# Fitting a nanobody to putative defense protein 1

The nanobody covered a patch of strands and loops on putative defense protein 1 from damselflies (Zygoptera). The strands offered aromatic and other nonpolar side chains, while the loops presented exposed backbone and a glutamate.

Target: MNRLWILAALVTLATLTHGYKKGAPKESCDDMKPEHGVDPKTTKFPYSITLSKSKIPPGGKVTVTLSGSDSETFKGYFVQARVGNKAVGHFDEAPGAGFVDCHGSVKSGITHSSNSEKKTVSLTWNAPKRLSEKVVFWVTMVKDGATFWVGKKSSQLEVRN

Starting nanobody: QVQLQESGGGLVQAGGSLRLSCAASGSISGIFWMTWYRQAPGKQREWVATMFSDGSTKYASSVEGRFTLSRDNAKNTVYLQMNSLKPEDTAVYYCNLSGLPRKYWGQGTQVTVSS

Predicted starting complex, target first:
Amino acid sequence: MNRLWILAALVTLATLTHGYKKGAPKESCDDMKPEHGVDPKTTKFPYSITLSKSKIPPGGKVTVTLSGSDSETFKGYFVQARVGNKAVGHFDEAPGAGFVDCHGSVKSGITHSSNSEKKTVSLTWNAPKRLSEKVVFWVTMVKDGATFWVGKKSSQLEVRN
Amino acid sequence: QVQLQESGGGLVQAGGSLRLSCAASGSISGIFWMTWYRQAPGKQREWVATMFSDGSTKYASSVEGRFTLSRDNAKNTVYLQMNSLKPEDTAVYYCNLSGLPRKYWGQGTQVTVSS
């Protein structure tokens, strides 16, 4: 039995165990992308991101509606409201949706909970009570696993003092 | 919420075959991407293959024609059939399920291909 083979096997196991623990991110809060090997579309975004208001007070609410034009449907979505690169505020519960706590903010992200086909999804967002900033909603939309668009932005929402 | 268990790894001679399994416990109704990665000693993790929720597949060029993805929806399991194995295929193979933003990883299964 060759001692070199035993040493190589032991090194291999130790290296892989350590790398796995460090390299397993749980959420896509920063880049809003799925895993590698899947390229987003750069073609025309076929969906609309519509805000019910363009201005609200701090602590106010706005409805964000995701919809397709004509009969264009989608199976998945992930939405954050951001100031710069940081997710802020929180979403209310919505049918068929689940929450993600992004950047330390509870319920600051909202996503589909099933791959059911959707035509329109409406989500309610709550501004922080002390926020006085311009907010942009960032949306990743999935038509199907091979067809998706990453980080599409809404119009600005003004949250005033 | 979702836990993944890889299995089917082992030691095999070059030219041989193995079938890896990735069994999911819990609900995967929001999953779009079922992906295999591998990591050889001293190398970065490498994408191997992805199955999309509609059943279509995509493979890295280094494995295309030799590896085949399949699934058993009743068992919530994705399979990677690996044929014509080469010593270069030696790695720990990891299963990943992603539904954006949530990602789930298995602990890995060792594949060793001897010359």
């Amino acid at each position: 039995m060759n001692r070199l083979w035993i040493l190589a096997a032991l090194v291999t196991l130790a290296t892989l165990t350590h790398g796995y623990k460090k390299g397993a991110p749980k959420e896509s809060c920063d880049d809003m992308k799925p895993e590698h090997g899947v390229d987003p579309k750069t073609t025309k975004f076929p969906y609309s991101i519509t805000l019910s208001k363009s201005k609200i007070p701090p602590g106010g609410k706005v409805t964000v509606t995701l919809s397709g034009s004509d009969s264009e449907t989608f199976k998945g979505y992930f939405v954050q409201a951001r100031v710069g690169n940081k997710a802020v505020g929180h979403f209310d519960e919505a049918p068929g949706a689940g929450f993600v706590d992004c950047h330390g903010s509870v319920k600051s992200g909202i996503t589909h909970s099933s791959n059911s086909e959707k035509k329109t999804v409406s989500l309610t967002w709550n501004a922080p009570k002390r926020l006085s900033e311009k907010v942009v909603f960032w949306v990743t939309m999935v038509k199907d696993g091979a067809t998706f668009w990453v980080g599409k932005k809404s119009s600005q929402l003004e949250v005033r003092n | 919420q979702v836990q993944l268990q890889e299995s089917g790894g082992g030691l095999v001679q070059a030219g041989g075959s193995l079938r890896l399994s990735c069994a999911a416990s819990g609900s995967i109704s929001g999953i779009f991407w079922m992906t295999w990665y591998r990591q050889a000693p001293g190398k970065q993790r490498e994408w191997v293959a992805t199955m999309f929720s509609d059943g279509s597949t995509k493979y890295a060029s280094s494995v295309e024609g030799r590896f085949t993805l399949s699934r058993d929806n009743a068992k919530n399991t994705v399979y990677l059939q690996m044929n014509s194995l080469k010593p270069e295929d030696t790695a720990v193979y990891y299963c990943n399920l992603s539904g954006l933003p949530r990602k789930y990883w298995g602990q890995g299964t060792q594949v060793t291909v001897s010359s």

Every structure and binding change here was predicted by computation, and none was confirmed by measurement. Numbering runs sequentially along each chain and follows no antibody scheme. Each trial made swaps in the parent sequence, the best nanobody up to that point.

## The CDR loops and the target's strands

Trial 1 set S29R/S98L against the parent sequence: predicted binding was far weaker. In CDR1, S29 had hydrogen-bonded to the backbone of target S113 and rested against S114, while S98 in CDR3 had only grazed target P34 and E35. The variant could not be placed reliably, so crowding by the larger side chains is only a possible explanation.

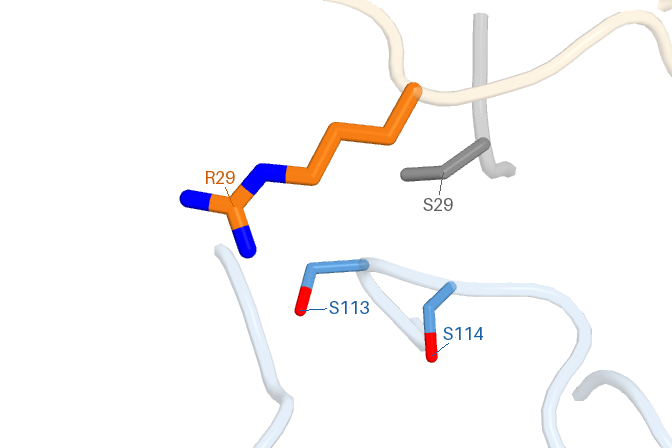
S29R, laid onto the parent's pose near target S113 and S114, with the old side chain gray, the new one orange and target residues blue. Each close-up shows one of several predicted models, with close polar atoms joined by dashes; the text follows the consensus of the predictions, so the two can differ.

With S53P/L100E in trial 2, predicted engagement faded sharply, and no dependable pose emerged. Binder S53 had made little contact, but L100 had nestled against target K33, P34, F78 and T140. Burying a carboxylate on that largely nonpolar surface was probably costly, though proline could also have distorted CDR2.

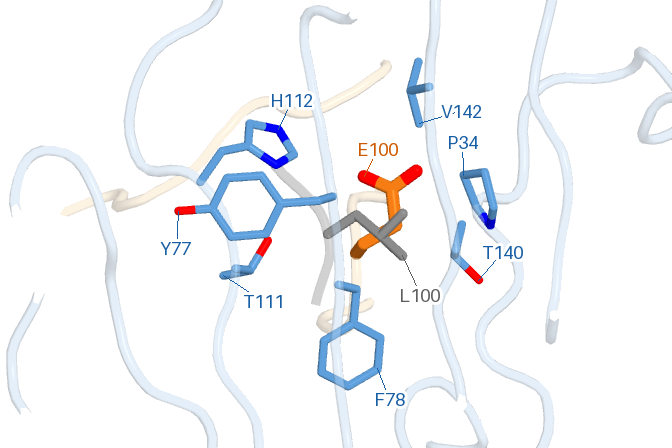
L100E among target P34, Y77, F78 and T140.

The P101M/K103H variant of trial 3 was predicted to bind about as well as the parent sequence, which was retained. Methionine kept proline's packing against target S28, F78, V100 and T111 but lost the backbone hydrogen bond to S28. Histidine still touched target E35, without lysine's salt bridge or hydrogen bonds. The pose shifted, and new packing of binder W33 on target H36 and binder L100 on target Y77 may have compensated.

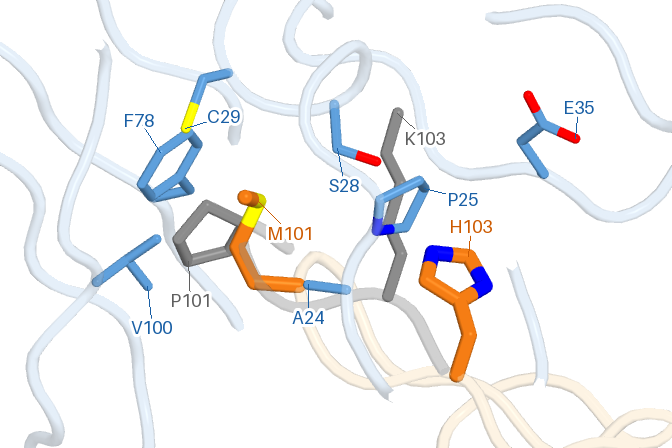
P101M/K103H beside target S28, E35, F78 and V100.

With S53Y/P101M installed in trial 4, the nanobody was modelled as an equivalent binder, and neither swap was kept. Tyrosine leaned on target N115, which serine had scarcely reached, while methionine lay against target S28, F78 and V100. Backbone hydrogen bonds to target S28 and T111 disappeared, so gains and losses plausibly cancelled.

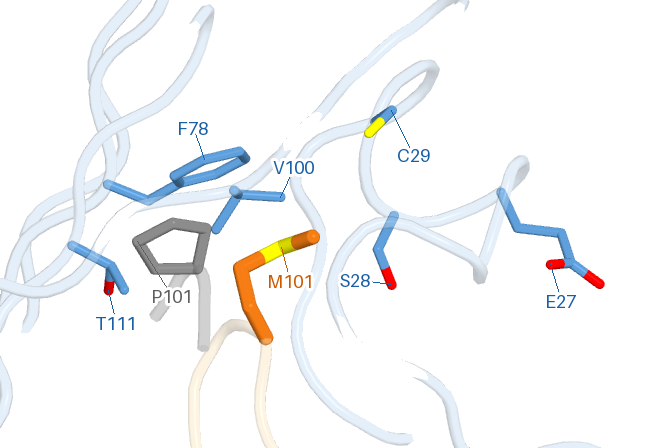
P101M beside target S28, F78, V100 and T111.

## The aromatic side chains of CDR1 and CDR2

Trial 5 compared T50L/F52E/S53N/K58D with the parent sequence: far weaker in the prediction, with no trustworthy pose. Binder T50 and F52 had covered target V38, with the ring also reaching G145 and A146, whereas binder S53 and K58 were peripheral. Losing that cover while adding negative charge near target D39 and D144 may have hurt.

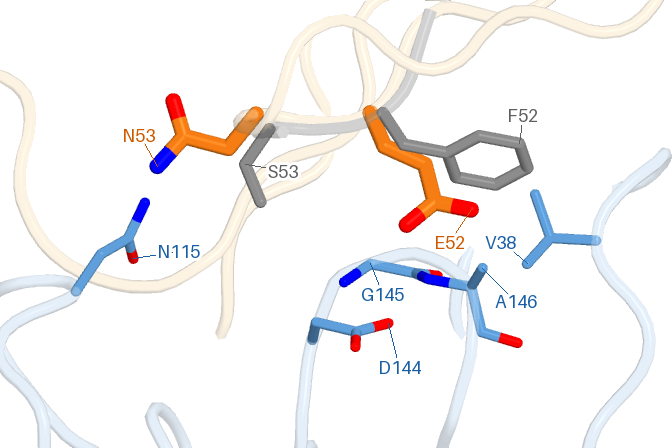
F52E/S53N, laid onto the parent's pose near target V38, N115, D144 and G145.

In trial 6, the S29Y/F32I/W33L/P101V variant's computed engagement fell steeply. Binder F32 had lain against target K75, G76, H112, N115 and V142. Binder W33 had covered target P34, V142 and F148 and hydrogen-bonded to the G145 backbone. Aliphatic replacements offer less flat surface, but without a reliable pose the loss could not be traced to any one swap.

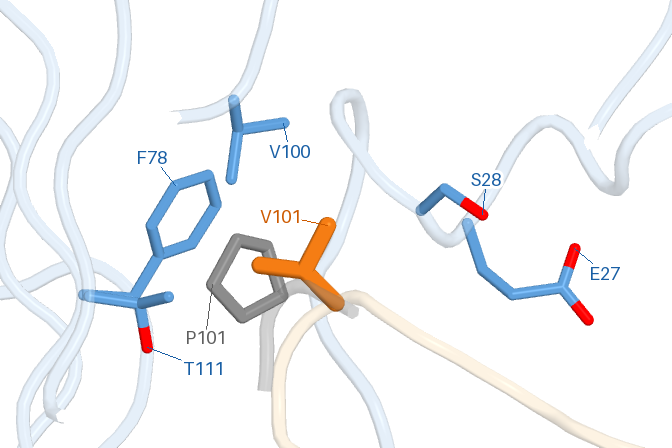
P101V near target S28, F78, V100 and T111.

Trial 7's variant, F32I/K103I, was expected to bind much worse, and its position on the target was uncertain. It removed both the binder's F32 ring and the charge that had paired with target E35. Since trial 3 had tolerated losing that salt bridge, the ring is the likelier cause, although neither swap was tested alone.

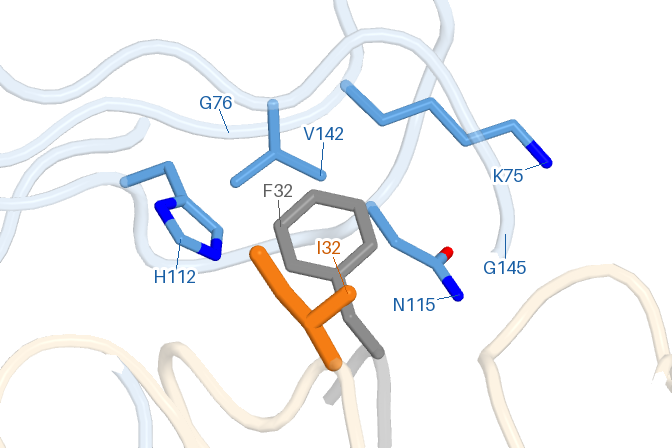
F32I near target K75, G76, H112, N115 and V142.

## CDR3 and the surface around target F78

With I31F/F52D/P101F/K103Q installed in trial 8, the model gave a far inferior binder in a shifted pose. Binder D52 left the target V38 patch for a salt bridge with target K75, and binder F101 still reached target F78, V100 and T111. However, binder F31 lost the backbone bond to target N115, and binder Q103 touched target E35 without pairing charges. A new salt bridge did not guarantee a better interface.

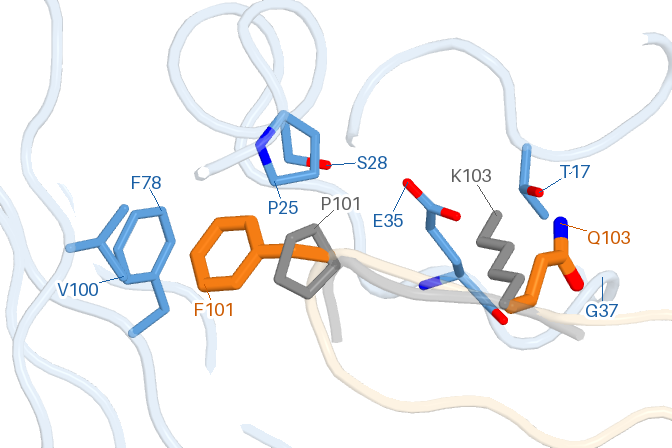
P101F/K103Q near target P25, S28, E35 and F78, with the parent laid onto the new pose.

Trial 9 put P101Y/K103S against the parent sequence: far weaker by prediction, with no settled placement. Tyrosine may have been too broad and rigid for proline's seat between target S28 and F78. Serine, short and neutral, could not reproduce lysine's salt bridge to target E35.

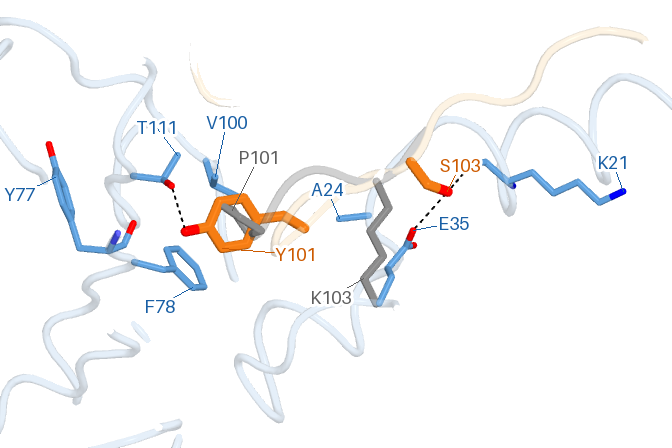
P101Y/K103S near target E35, Y77, F78 and V100.

For F32G/K58Q/G99L/P101K in trial 10, modelled engagement dropped heavily, leaving no credible pose. The swaps deleted the binder's F32 ring, enlarged a glycine whose backbone had bonded to target H112, and put a charge where proline had met target F78 and V100. Any of these could have contributed, while binder K58 had hardly touched the target.

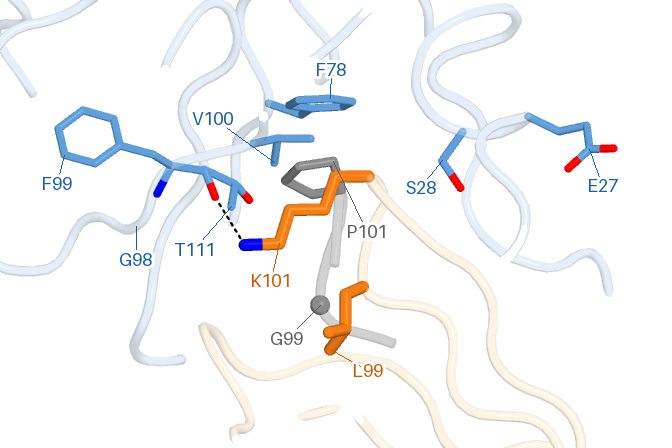
G99L/P101K near target S28, F78, F99 and V100.

The F52V/P101A variant of trial 11 was predicted to bind better, and it became the parent sequence. Alanine preserved the backbone hydrogen bond with target S28 and the packing on F78 and T111, while valine touched only target G145. Binder L100 traded its backbone bond to target T111 for one to S28 and gained contact with Y77. Binder K103 added a bond to the backbone of target K33. Both new side chains covered less surface, so the benefit may have come from CDR3 settling differently.

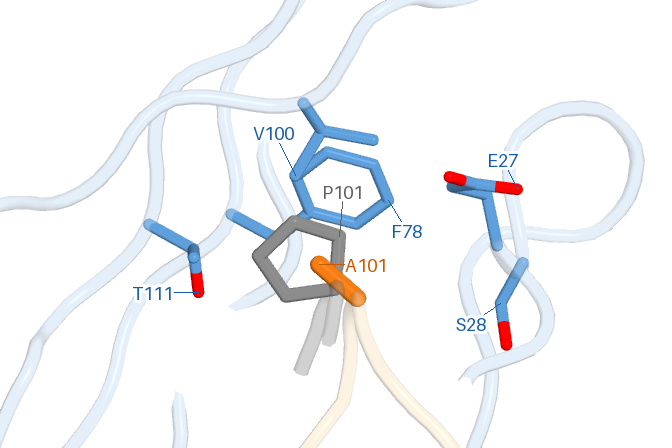
P101A beside target S28, F78, V100 and T111.

With W33L/L100P/A101W/R102E installed in trial 12, the nanobody was computed to be far inferior and had no convincing pose. Binder L100, A101 and R102 had all formed hydrogen bonds, to target S28 or F99. Proline removes a backbone NH, tryptophan needs much more room than alanine, and glutamate reverses arginine's charge. These changes probably disrupted CDR3, while CDR1 also lost its tryptophan.

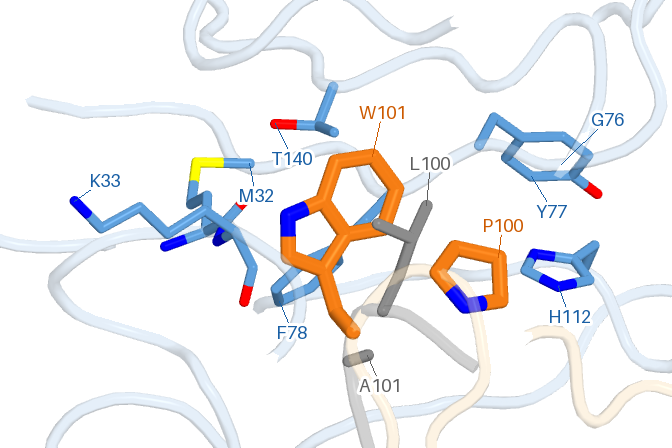
L100P/A101W, laid onto the parent's pose near target Y77, F78, H112 and T140.

## The target loops carrying E35 and H112

Trial 13 weighed G99D/K103R against the parent sequence: predicted binding was weaker. Aspartate lost glycine's backbone bond to target H112. Arginine kept the bond to target K33 but paired with D31 in place of E35. As the pose shifted, binder S29 lost its hold on target S113 through N115, showing how swaps in CDR3 could reach CDR1.

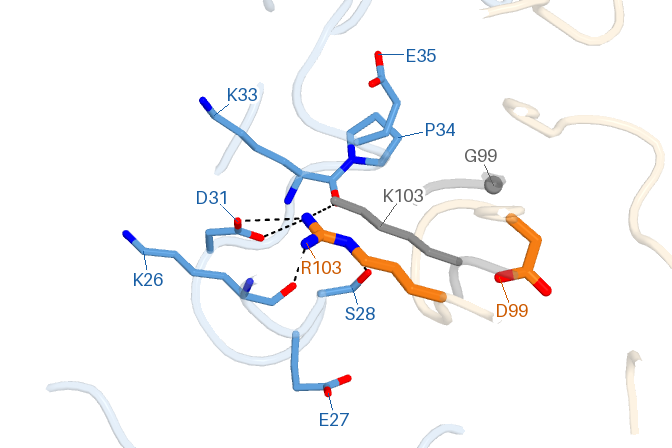
G99D/K103R with target D31, K33, P34 and E35.

In trial 14, the G30S/W33F/V52F/G99D variant's predicted engagement intensified, and it became the parent sequence, carrying A101 along. Binder S30 kept the backbone bond to target H112 and added packing on S113. Binder F33 gave up tryptophan's bond to target G145 and sat against P34, E35 and F148, while the binder's restored F52 again covered target V38, G145 and A146.

The pose moved, letting binder T35 hydrogen-bond to target E35 and binder W47 reach target V38, although binder Y37 lost its bond to target H36. Binder D99 only skimmed target H112, as in trial 13, so its contacts did not explain the gain, which belongs to the swaps as a set.

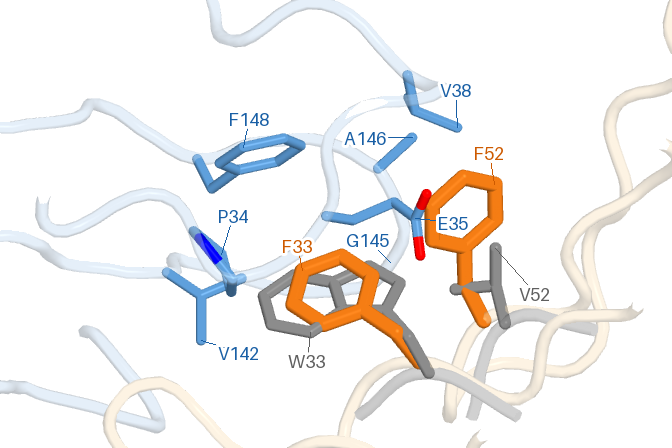
W33F/V52F among target P34, E35, V38, G145 and F148.

Trial 15's F33L/S98I variant was expected to bind much worse. Leucine touched target P34 and V38 but no longer E35 or F148. Isoleucine leaned on target E35 and lacked the hydrogen bond that serine had made to the P34 backbone. In the altered pose, binder T35 also let go of target E35, suggesting that nonpolar bulk was a poor substitute for these polar contacts.

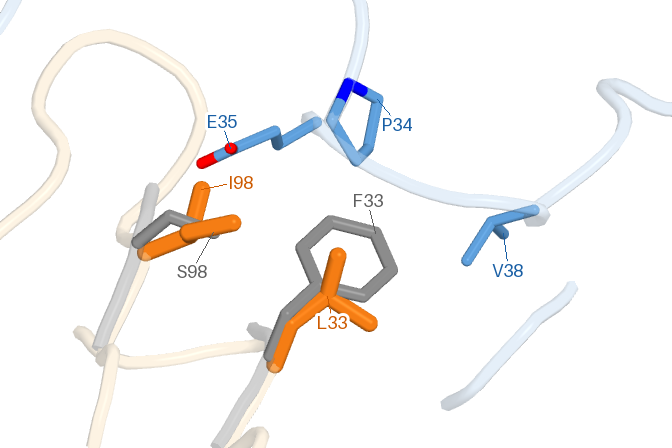
F33L/S98I near target P34, E35 and V38, with the parent laid onto the new pose.

With S29D/T35H/D54S/D99V installed in trial 16, the prediction was a far inferior binder of uncertain placement. Binder S29 had bonded to the backbone of target S113 and N115, and binder T35 to target E35, so replacing these small hydroxyl residues may have been costly. Removing binder D54 from beside the like charge of target D144 did not rescue the combination.

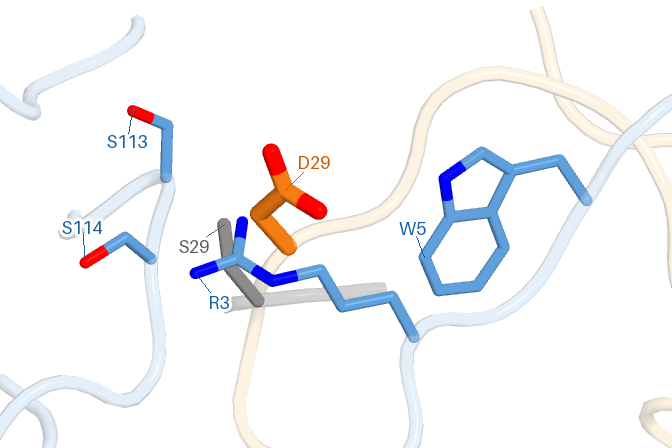
S29D with target R3, W5, S113 and S114.

Trial 17 set F32L/F33W/D99G/R102F against the parent sequence: weaker in the model. Binder L32 retained target H112 and V142 but lost K75, G76 and N115. Binder F102 exchanged arginine's bond to the target F99 backbone for packing on P25. Tryptophan regained its bond to target G145, yet binder T35 lost target E35, hinting that the smaller ring at position 33 had helped T35 approach.

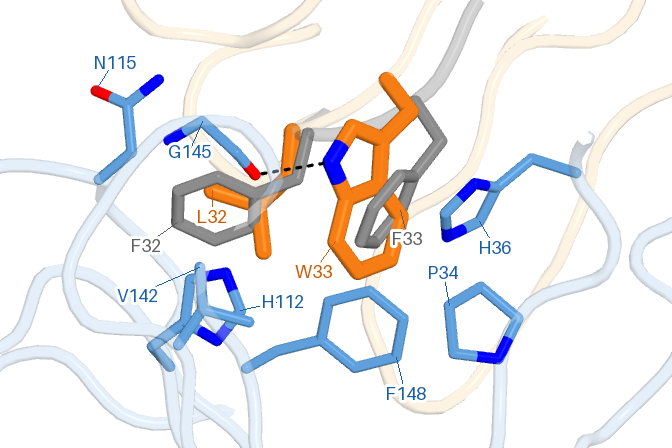
F32L/F33W among target P34, H112, V142, G145 and F148.

In trial 18, the S30T/F33G/T35I/S53L variant's computed engagement faded greatly, and the pose shifted. Binder T30 kept serine's contacts and binder L53 reached target N115, but binder G33 made no lasting contact. Binder I35, lacking a hydroxyl, left target E35 for H36. The added packing apparently could not repay the missing ring and hydrogen bond.

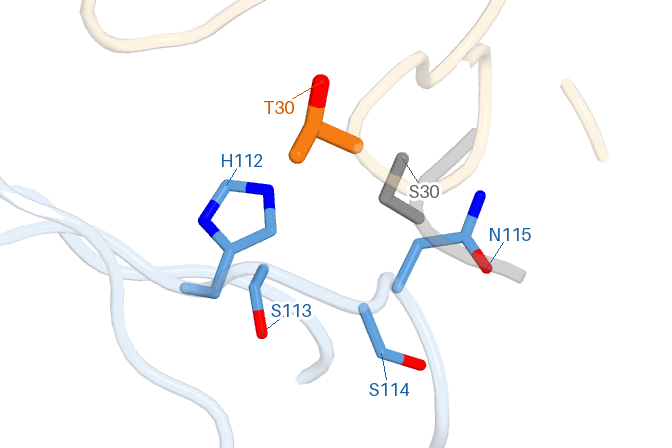
S30T beside target H112, S113, S114 and N115.

## The whole interface

The best design came from trial 14. It differed from the start by G30S/W33F/G99D/P101A and was predicted to bind far better, with a confidently modelled interface.

Final nanobody: QVQLQESGGGLVQAGGSLRLSCAASGSISSIFFMTWYRQAPGKQREWVATMFSDGSTKYASSVEGRFTLSRDNAKNTVYLQMNSLKPEDTAVYYCNLSDLARKYWGQGTQVTVSS

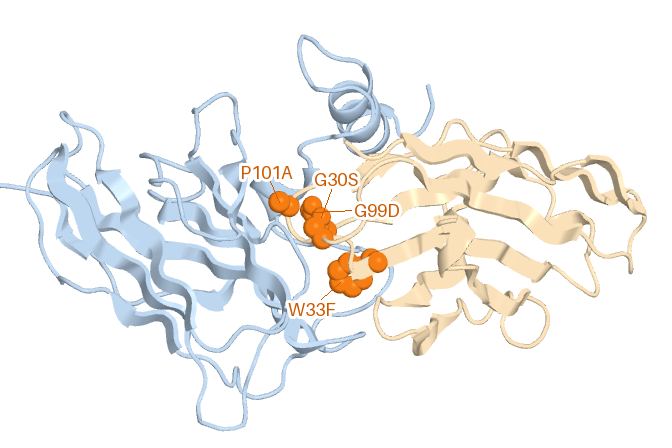
The final complex, with the target pale blue, the binder pale orange and the G30S/W33F/G99D/P101A side chains as orange spheres.

The predictions favored aromatic rings in CDR1, with F32 against target H112 and V142, and binder F33 against target P34 and F148. In CDR3 they favored nonpolar L100 and small A101 over the target's strands, although proline and flexible methionine were also accommodated at 101. Binder position 52 suited a nonpolar side chain, either phenylalanine or valine.

Around this core, they favored small hydroxyl residues at binder positions 29, 30, 35 and 98, facing the target's loop backbones and E35, and an arginine at binder 102 to reach the backbone of target F99. They disfavored designs that lost a ring at binder 32 or 33, put an acid at 52 or 100, enlarged 29 or 98, or placed an aromatic, valine or lysine at 101. Because every trial combined swaps, each of these preferences remains an inference.